Mutating a nanobody against cytochrome c556

The nanobody covered a largely helical surface of cytochrome c556 from Rhodobacterales, where small glycine and alanine residues lay among larger polar and hydrophobic side chains. All structures and outcomes described here were computed by structure prediction, and none was measured in a laboratory.

Target sequence: MRKLTILSAAVILSGGVALAQQDPLEAAVEARQSHMELQGMMVGVLGGMARGNMEYDAETAQAAADNLAALASMSHRFYWPEGTAAGEIEDSRALPAIWENPEEFQAHVDQLDEAAAGLVQVAGDGLEAMQAGLGPVGQACGSCHEDFRQSDN

Starting nanobody sequence: QVQLQESGGGLVQAGGSLRLSCTASGRYFFFQIMGWFRQAPGKDREFVAAINMFTDKTDNAGSVKGRFTISRDNAKNTVYLQMNSLKPEDTAVYYCAAGWGPGTARESDYRYWGQGTQVTVSS

Modelled complex:
Amino acid sequence: MRKLTILSAAVILSGGVALAQQDPLEAAVEARQSHMELQGMMVGVLGGMARGNMEYDAETAQAAADNLAALASMSHRFYWPEGTAAGEIEDSRALPAIWENPEEFQAHVDQLDEAAAGLVQVAGDGLEAMQAGLGPVGQACGSCHEDFRQSDN
Amino acid sequence: QVQLQESGGGLVQAGGSLRLSCTASGRYFFFQIMGWFRQAPGKDREFVAAINMFTDKTDNAGSVKGRFTISRDNAKNTVYLQMNSLKPEDTAVYYCAAGWGPGTARESDYRYWGQGTQVTVSS
């Protein structure tokens, strides 16, 4: 037991009192990417209904909108430490502009928050109402990615 | 990671037809509007045609109205531009574009762009 303790660099694969620590910068990148995946899932459900890929269901649309709004309202305080841009952390797609223009980045975060709040008010009121509320959500996502996310090409 | 890939460009004689395709790929995405713009050498990029992905309403520039038809295939995340009665002045690089907005003709509403496909119409 003691040979598996926190005090040794000889920490072995088996569990024990010693805990392996993830690099805090890598953890922040993983956390923000997980947050974006959850938002993307909610957007995907809503977009699928809006484009006719899935049948509209008011209860499903409302639930996805509520989740998106909850996610969009969360503080980004912990997600964007310096040193986590693309090229600094292997899996990061974040452009340096996020740290160079933090007020502009925050404005895009606020834009999505506002759009999601509006969508909550209409998502369950029928397909046309949900479609109208979803447009601004798409605009907010697209503009932020254009300004602050590394292109795949 | 959203990407737009055009295909179907090429060389055609005046009076002929071509069909352009644009496929959107990526996870957890949707577009409200998708369309085509073109840029001839030495000219500004101009709107050609677009479709509202929510309502299926289409819009065409006056110069191609009656000759070009835009359509979509939801199962493949693909839009098509059927170009009939082609003229030498249709020669350009054609760009697929996608975005969000209340109308379809405003270029600034298209946030995602393909790399373009060349269409050449010879006399």

Residues are numbered sequentially along each chain, without an antibody numbering scheme. Every mutation was in the binder, and each round was built on and compared with the best design so far.

Round 1 tested Arg111Phe in CDR3, where the arginine lay against target Ser143 and formed a salt bridge with Glu146. The variant came out ahead in the prediction and was carried forward. Phe111 covered target Gln139, Gly142, Ser143 and Glu146, and binder Asp109 gained a hydrogen bond to Gln139. A flat ring over the helix surface exposed by Gly142 was probably worth more than the salt bridge.

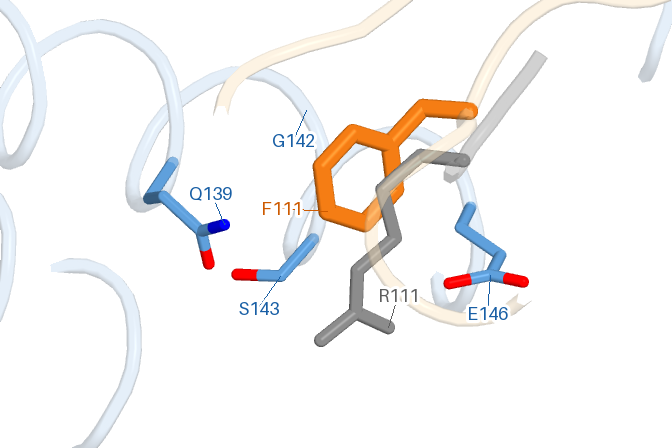
Arg111Phe beside target Gln139, Gly142, Ser143 and Glu146, with the old side chain gray, the new one orange and target residues blue. Throughout, dashed lines are the polar contacts of just the one model drawn; a bond that most other predictions lack is treated as absent in the text.

In round 2, Phe54Leu replaced a CDR2 ring that contacted target Ala50, Arg51 and Gln131 and made a backbone hydrogen bond to Gln131. The mutation was predicted to destabilize the complex severely. The binder could no longer be placed reliably, suggesting that this site needed a broad ring and that hydrophobicity alone was insufficient.

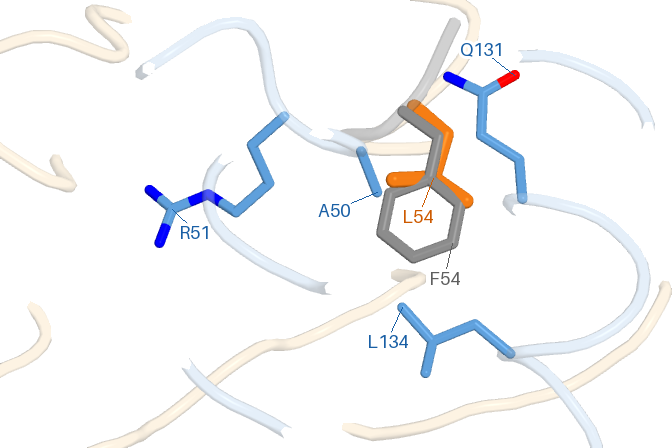
Phe54Leu with target Ala50, Arg51, Gln131 and Leu134.

Round 3 introduced Phe31Ser at a CDR1 residue that only grazed target Arg51. The ranking hardly moved. Serine made similarly faint contact, and binder Asn74 gained a backbone hydrogen bond to target Asn53. The ring at position 31 appeared dispensable.

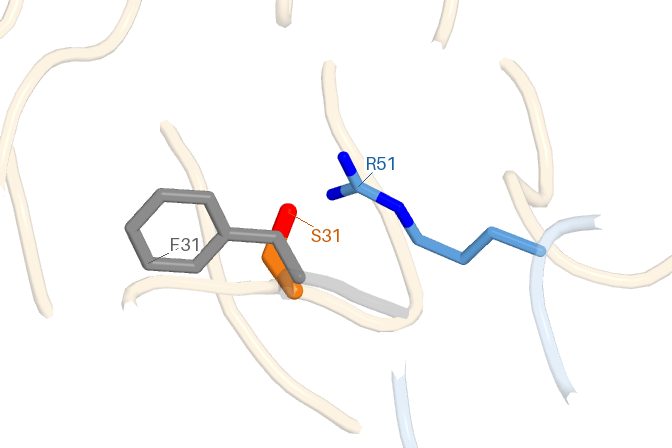
Phe31Ser near target Arg51.

Round 4 combined Phe29Ile + Phe111Asp. Phe29 in CDR1 brushed target Arg51, while Phe111 covered the patch from Gln139 to Glu146. The pair ranked far worse, with no dependable binding arrangement. Exchanging a ring for a negative charge near Glu146 was a plausible cause, although the mutations were not tested separately.

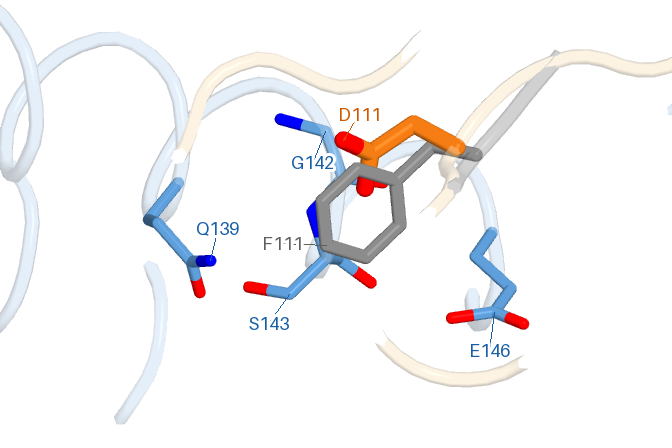
Phe111Asp laid onto the earlier design's pose, with target Gln139, Gly142, Ser143 and Glu146.

Round 5 tried Phe31Glu, again replacing the ring at the fringe of target Arg51. This mutation was predicted to stabilize the complex and was kept alongside Arg111Phe. Glu31 made a backbone hydrogen bond to Arg51, and binder Trp100 gained contact with target Leu134. Since serine had made no difference, a negative charge near the arginine may have helped, though no salt bridge was seen.

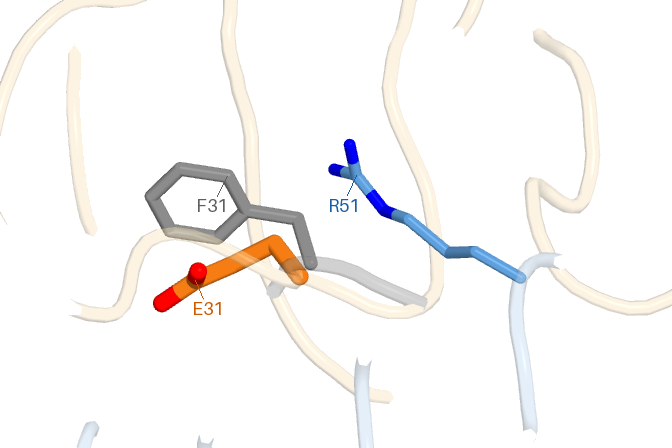
Phe31Glu near target Arg51.

In round 6, Trp100Leu altered a CDR3 residue that rested on target Leu134, Gly138 and Gln139, with a backbone hydrogen bond to Gln139. The variant fell far behind in the prediction. Its position on the target became uncertain, probably because leucine could not cover the shallow surface around Gly138 as the wide indole had.

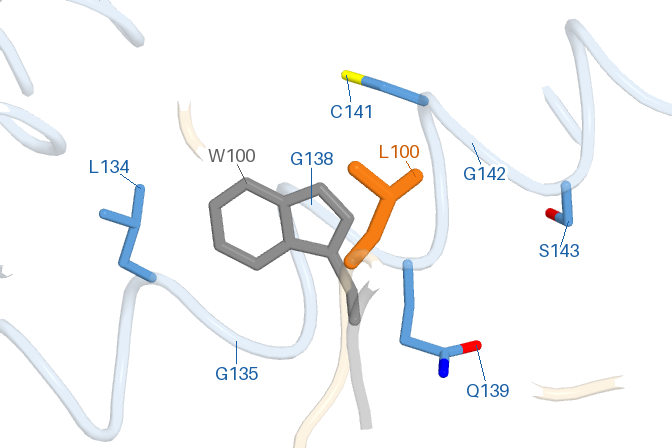
Trp100Leu laid onto the earlier design's pose, with target residues including Leu134, Gly138 and Gln139.

Round 7 made Arg27Lys in CDR1, where arginine touched target Glu37 and formed a salt bridge with it. The two designs ranked about level. Lysine preserved both interactions, so either long, positively charged side chain seemed adequate.

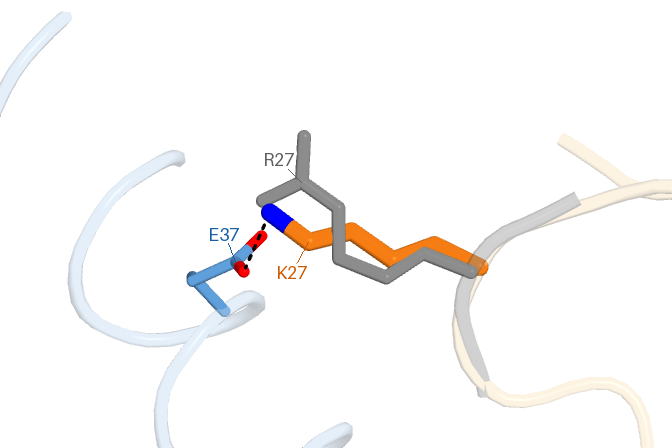
Arg27Lys beside target Glu37.

Round 8 tested Gly101Tyr at a CDR3 glycine in marginal contact with target Gln139. It ranked worse. Tyrosine remained peripheral, and although binder Asn74 gained contact with Arg51, hydrogen bonds were lost from binder Phe54 to Gln131, Arg72 to Arg51 and Trp100 to Gln139. The added bulk, or the loss of glycine's flexibility, may have shifted the loop and the binder with it.

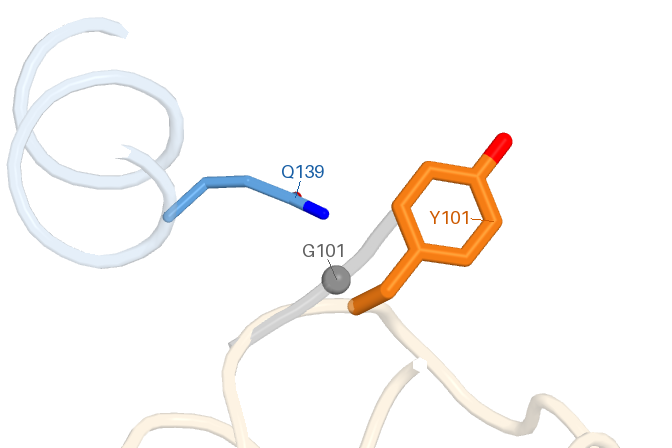
Gly101Tyr near target Gln139.

Round 9 paired Tyr28Glu + Phe54Tyr. Tyr28 in CDR1 hydrogen-bonded to target Glu37 and lay against it, Gly40 and Met41, while Phe54 contacted Ala50, Arg51, Gln131 and Leu134. The prediction was essentially unchanged. Glu28 touched Gly40 and Val43, and Tyr54 kept the old contacts except Leu134. Elsewhere, binder Gln3 gained a hydrogen bond to target Asp152, Phe30 shifted from Gly44 toward Leu134 and Gly138, and Trp100 lost Leu134. Keeping a ring at 54 appeared acceptable, though opposing effects could have cancelled.

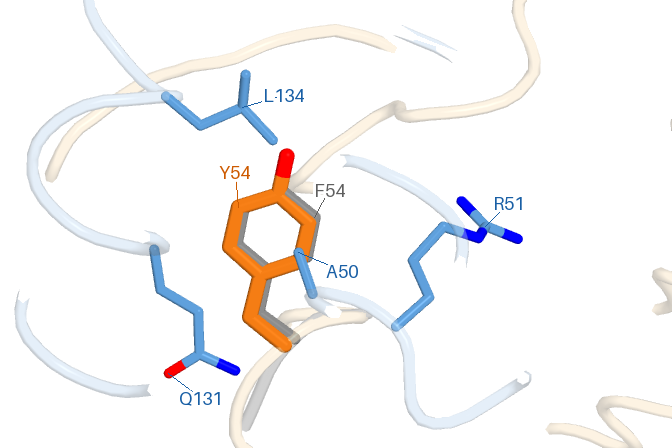
Phe54Tyr with target Ala50, Arg51, Gln131 and Leu134.

In round 10, Phe54Lys changed the same ring, seated among target Ala50, Arg51, Gln131 and Leu134. Strong destabilization was predicted, and no credible placement emerged. Like leucine, lysine lacked an aromatic face, and its charge may also have been repelled by Arg51.

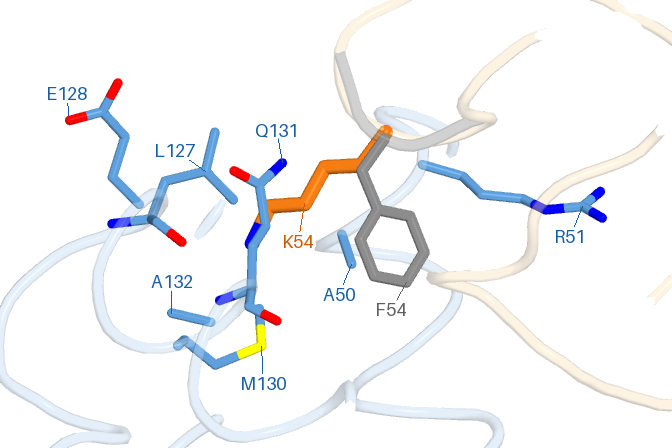
Phe54Lys laid onto the earlier design's pose, with target residues including Ala50, Arg51 and Gln131.

Round 11 examined Phe29Leu, at a residue only lightly touching target Arg51. It came out neither ahead nor behind. Leu29 made a backbone hydrogen bond to Arg51, but the side chain's identity seemed to matter little in this exchange.

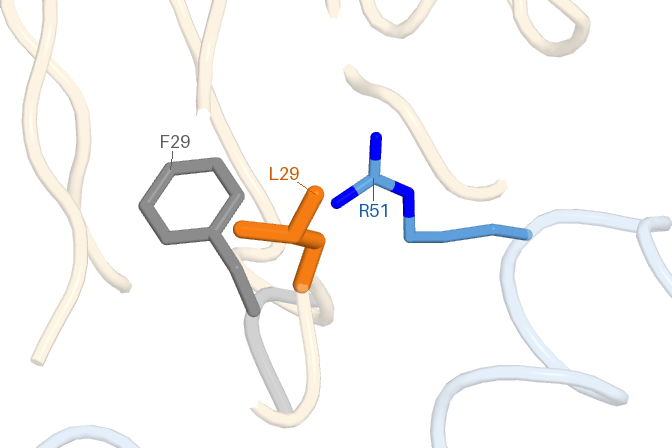
Phe29Leu near target Arg51.

In round 12, Tyr28Phe removed the hydroxyl from a residue that hydrogen-bonded to target Glu37 and contacted Glu37, Gly40 and Met41. The ranking stayed about the same. Phenylalanine retained the packing without the hydrogen bond, which therefore probably contributed little.

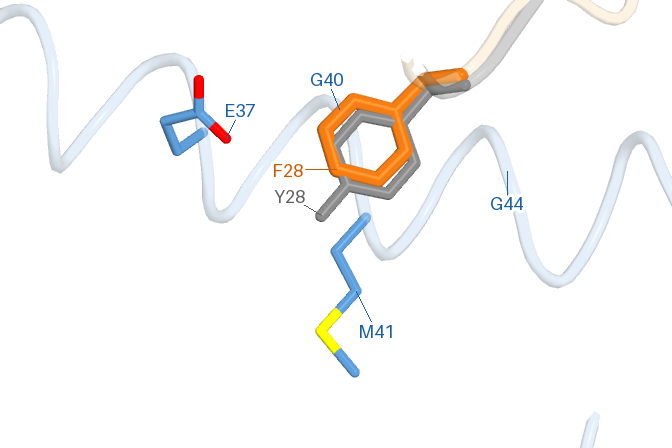
Tyr28Phe with target Glu37, Gly40, Met41 and Gly44.

Round 13 tried Phe111Trp, enlarging the ring over target Gln139, Gly142, Ser143 and Glu146. The variant came out behind in the prediction. Tryptophan contacted only Gln139 and Gly142, and binder Trp100 and Asp109 lost their hydrogen bonds to Gln139. The indole may have been too large to sit as phenylalanine did.

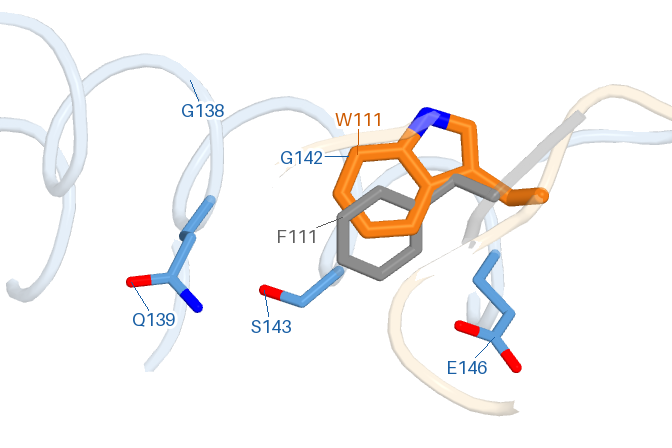
Phe111Trp with target Gly138, Gln139, Gly142, Ser143 and Glu146.

Round 14 combined Phe30Ser + Tyr110Trp. Phe30 in CDR1 lay against target Gly44, Gly47, Gly48 and Arg51, while Tyr110 in CDR3 skimmed Glu146. The pair ranked better and joined Arg111Phe and Phe31Glu in the best design so far. Ser30 only brushed Val43, Gly44, Gly47 and Arg51, Trp110 had no consistent target contact, and binder Asn74 gained a backbone hydrogen bond to target Asn53. These contacts did not readily explain the gain, and neither mutation could be credited alone.

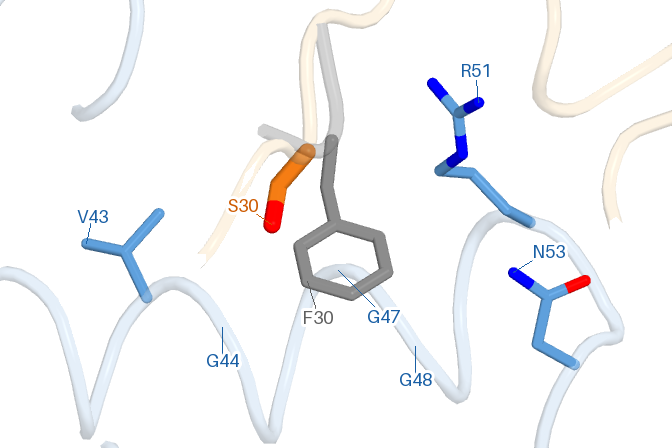
Phe30Ser with target residues including Gly44, Gly47, Gly48 and Arg51.

Round 15 introduced Glu107Pro + Phe111Ser in CDR3. Glu107 had no lasting target contact, whereas Phe111 spanned Gln139, Gly142, Ser143 and Glu146. Together they were predicted to destabilize the complex. Pro107 stayed off the interface, Ser111 just reached Gly142, and hydrogen bonds from binder Asn74 to Asn53 and Asp109 to Gln139 disappeared. Lost ring packing was the likelier cause, though proline could also have altered the loop.

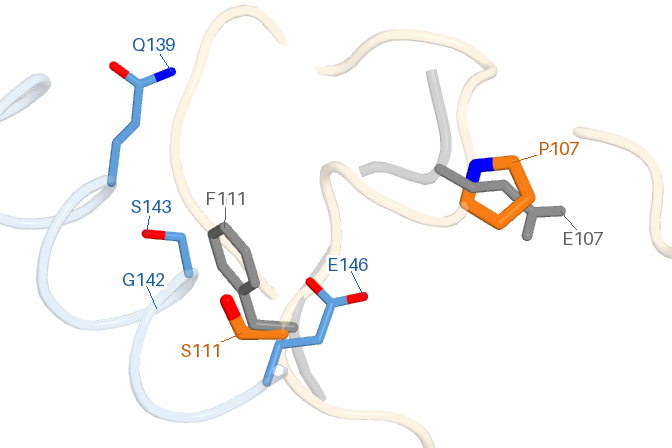
Phe111Ser + Glu107Pro, with target Gln139, Gly142, Ser143 and Glu146.

In round 16, Asp109Glu + Phe111Leu changed both the aspartate hydrogen-bonded to target Gln139 and the ring around Gly142. This design ranked worse. Glu109 held no persistent target contact, and Leu111 retained only Gly142. Both chemically modest exchanges seemed to spoil the local fit, but their shares could not be separated.

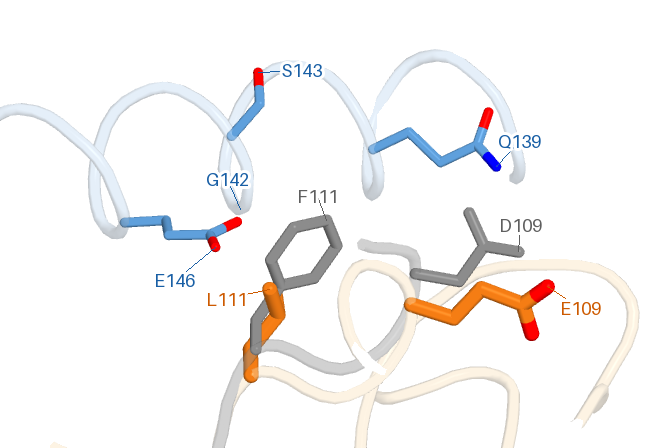
Phe111Leu + Asp109Glu, with target Gln139, Gly142, Ser143 and Glu146.

Round 17 tested Phe111Ser alone, removing the ring from target Gln139, Gly142, Ser143 and Glu146. It fell behind in the prediction. Serine made only glancing contact with Gly142, and binder Asp109 lost its hydrogen bond to Gln139. The mutation was thus unfavorable without Glu107Pro, presumably because serine was too small to cover the patch.

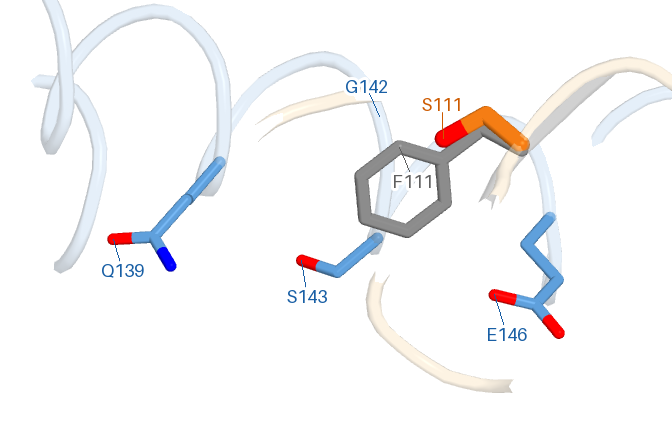
Phe111Ser with target Gln139, Gly142, Ser143 and Glu146.

Round 18 paired Phe111Trp + Tyr112Gly, changing the ring around target Gly142 and a CDR3 tyrosine hydrogen-bonded to Arg149. The prediction placed the pair behind. Trp111 touched only Gly142, and Gly112 left the interface. Binder Ser30 and Trp100 gained contact with target Val43 and Asn77 bonded to Asn53, but Tyr28 lost Gly44, and Glu31 and Asn74 lost backbone hydrogen bonds. Tryptophan at 111 had already been unfavorable alone, so the cost of Tyr112Gly remained unclear.

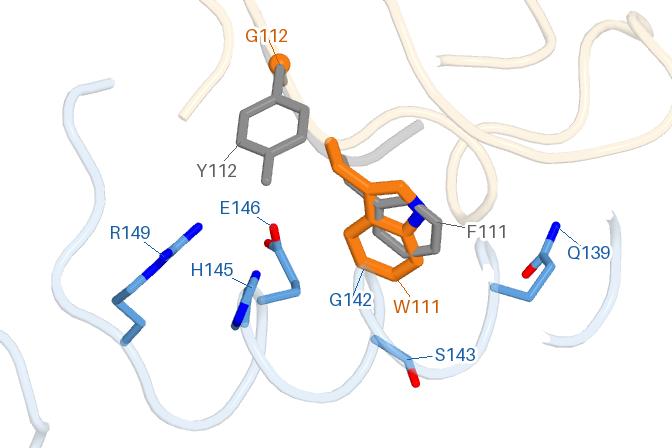
Phe111Trp + Tyr112Gly, with target residues including Gly142, Glu146 and Arg149.

The best design overall came from round 14 and carried Phe30Ser + Phe31Glu + Tyr110Trp + Arg111Phe. It ranked far better than the starting nanobody, although confidence in its predicted interface was moderate.

Final nanobody sequence: QVQLQESGGGLVQAGGSLRLSCTASGRYFSEQIMGWFRQAPGKDREFVAAINMFTDKTDNAGSVKGRFTISRDNAKNTVYLQMNSLKPEDTAVYYCAAGWGPGTARESDWFYWGQGTQVTVSS

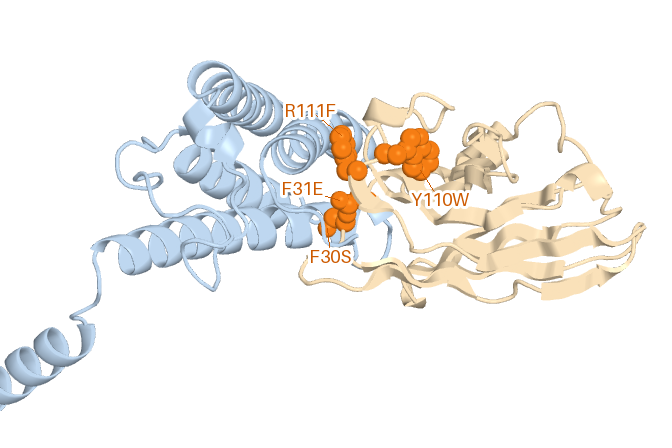
The final complex, with the target pale blue, the binder pale orange and side chains that differ from the start as orange spheres.

Against this target, the predictions favored an interface carried by aromatic side chains at binder positions 54, 100 and 111. Position 54 suited phenylalanine beside target Ala50, Arg51, Gln131 and Leu134, with tyrosine tolerated in a paired change. Position 100 needed tryptophan's breadth over the helix around Gly138, and phenylalanine was the best residue tried at 111, over Gly142.

Around these rings, the predictions favored glutamate at binder position 31 near target Arg51, and Ser30 together with Trp110. Arginine or lysine at 27 served equally against target Glu37, while positions 28 and 29 allowed some variation. The modelled interface also held hydrogen bonds from framework Arg72, Asn74 and Asn77 to target Arg51, from Asp109 to Gln139 and from Tyr112 to Arg149, though none was tested in isolation. The changes to avoid, by the same predictions, were leucine or lysine at 54, leucine at 100, a bulky tyrosine in place of Gly101, and either shrinking or enlarging the ring at 111.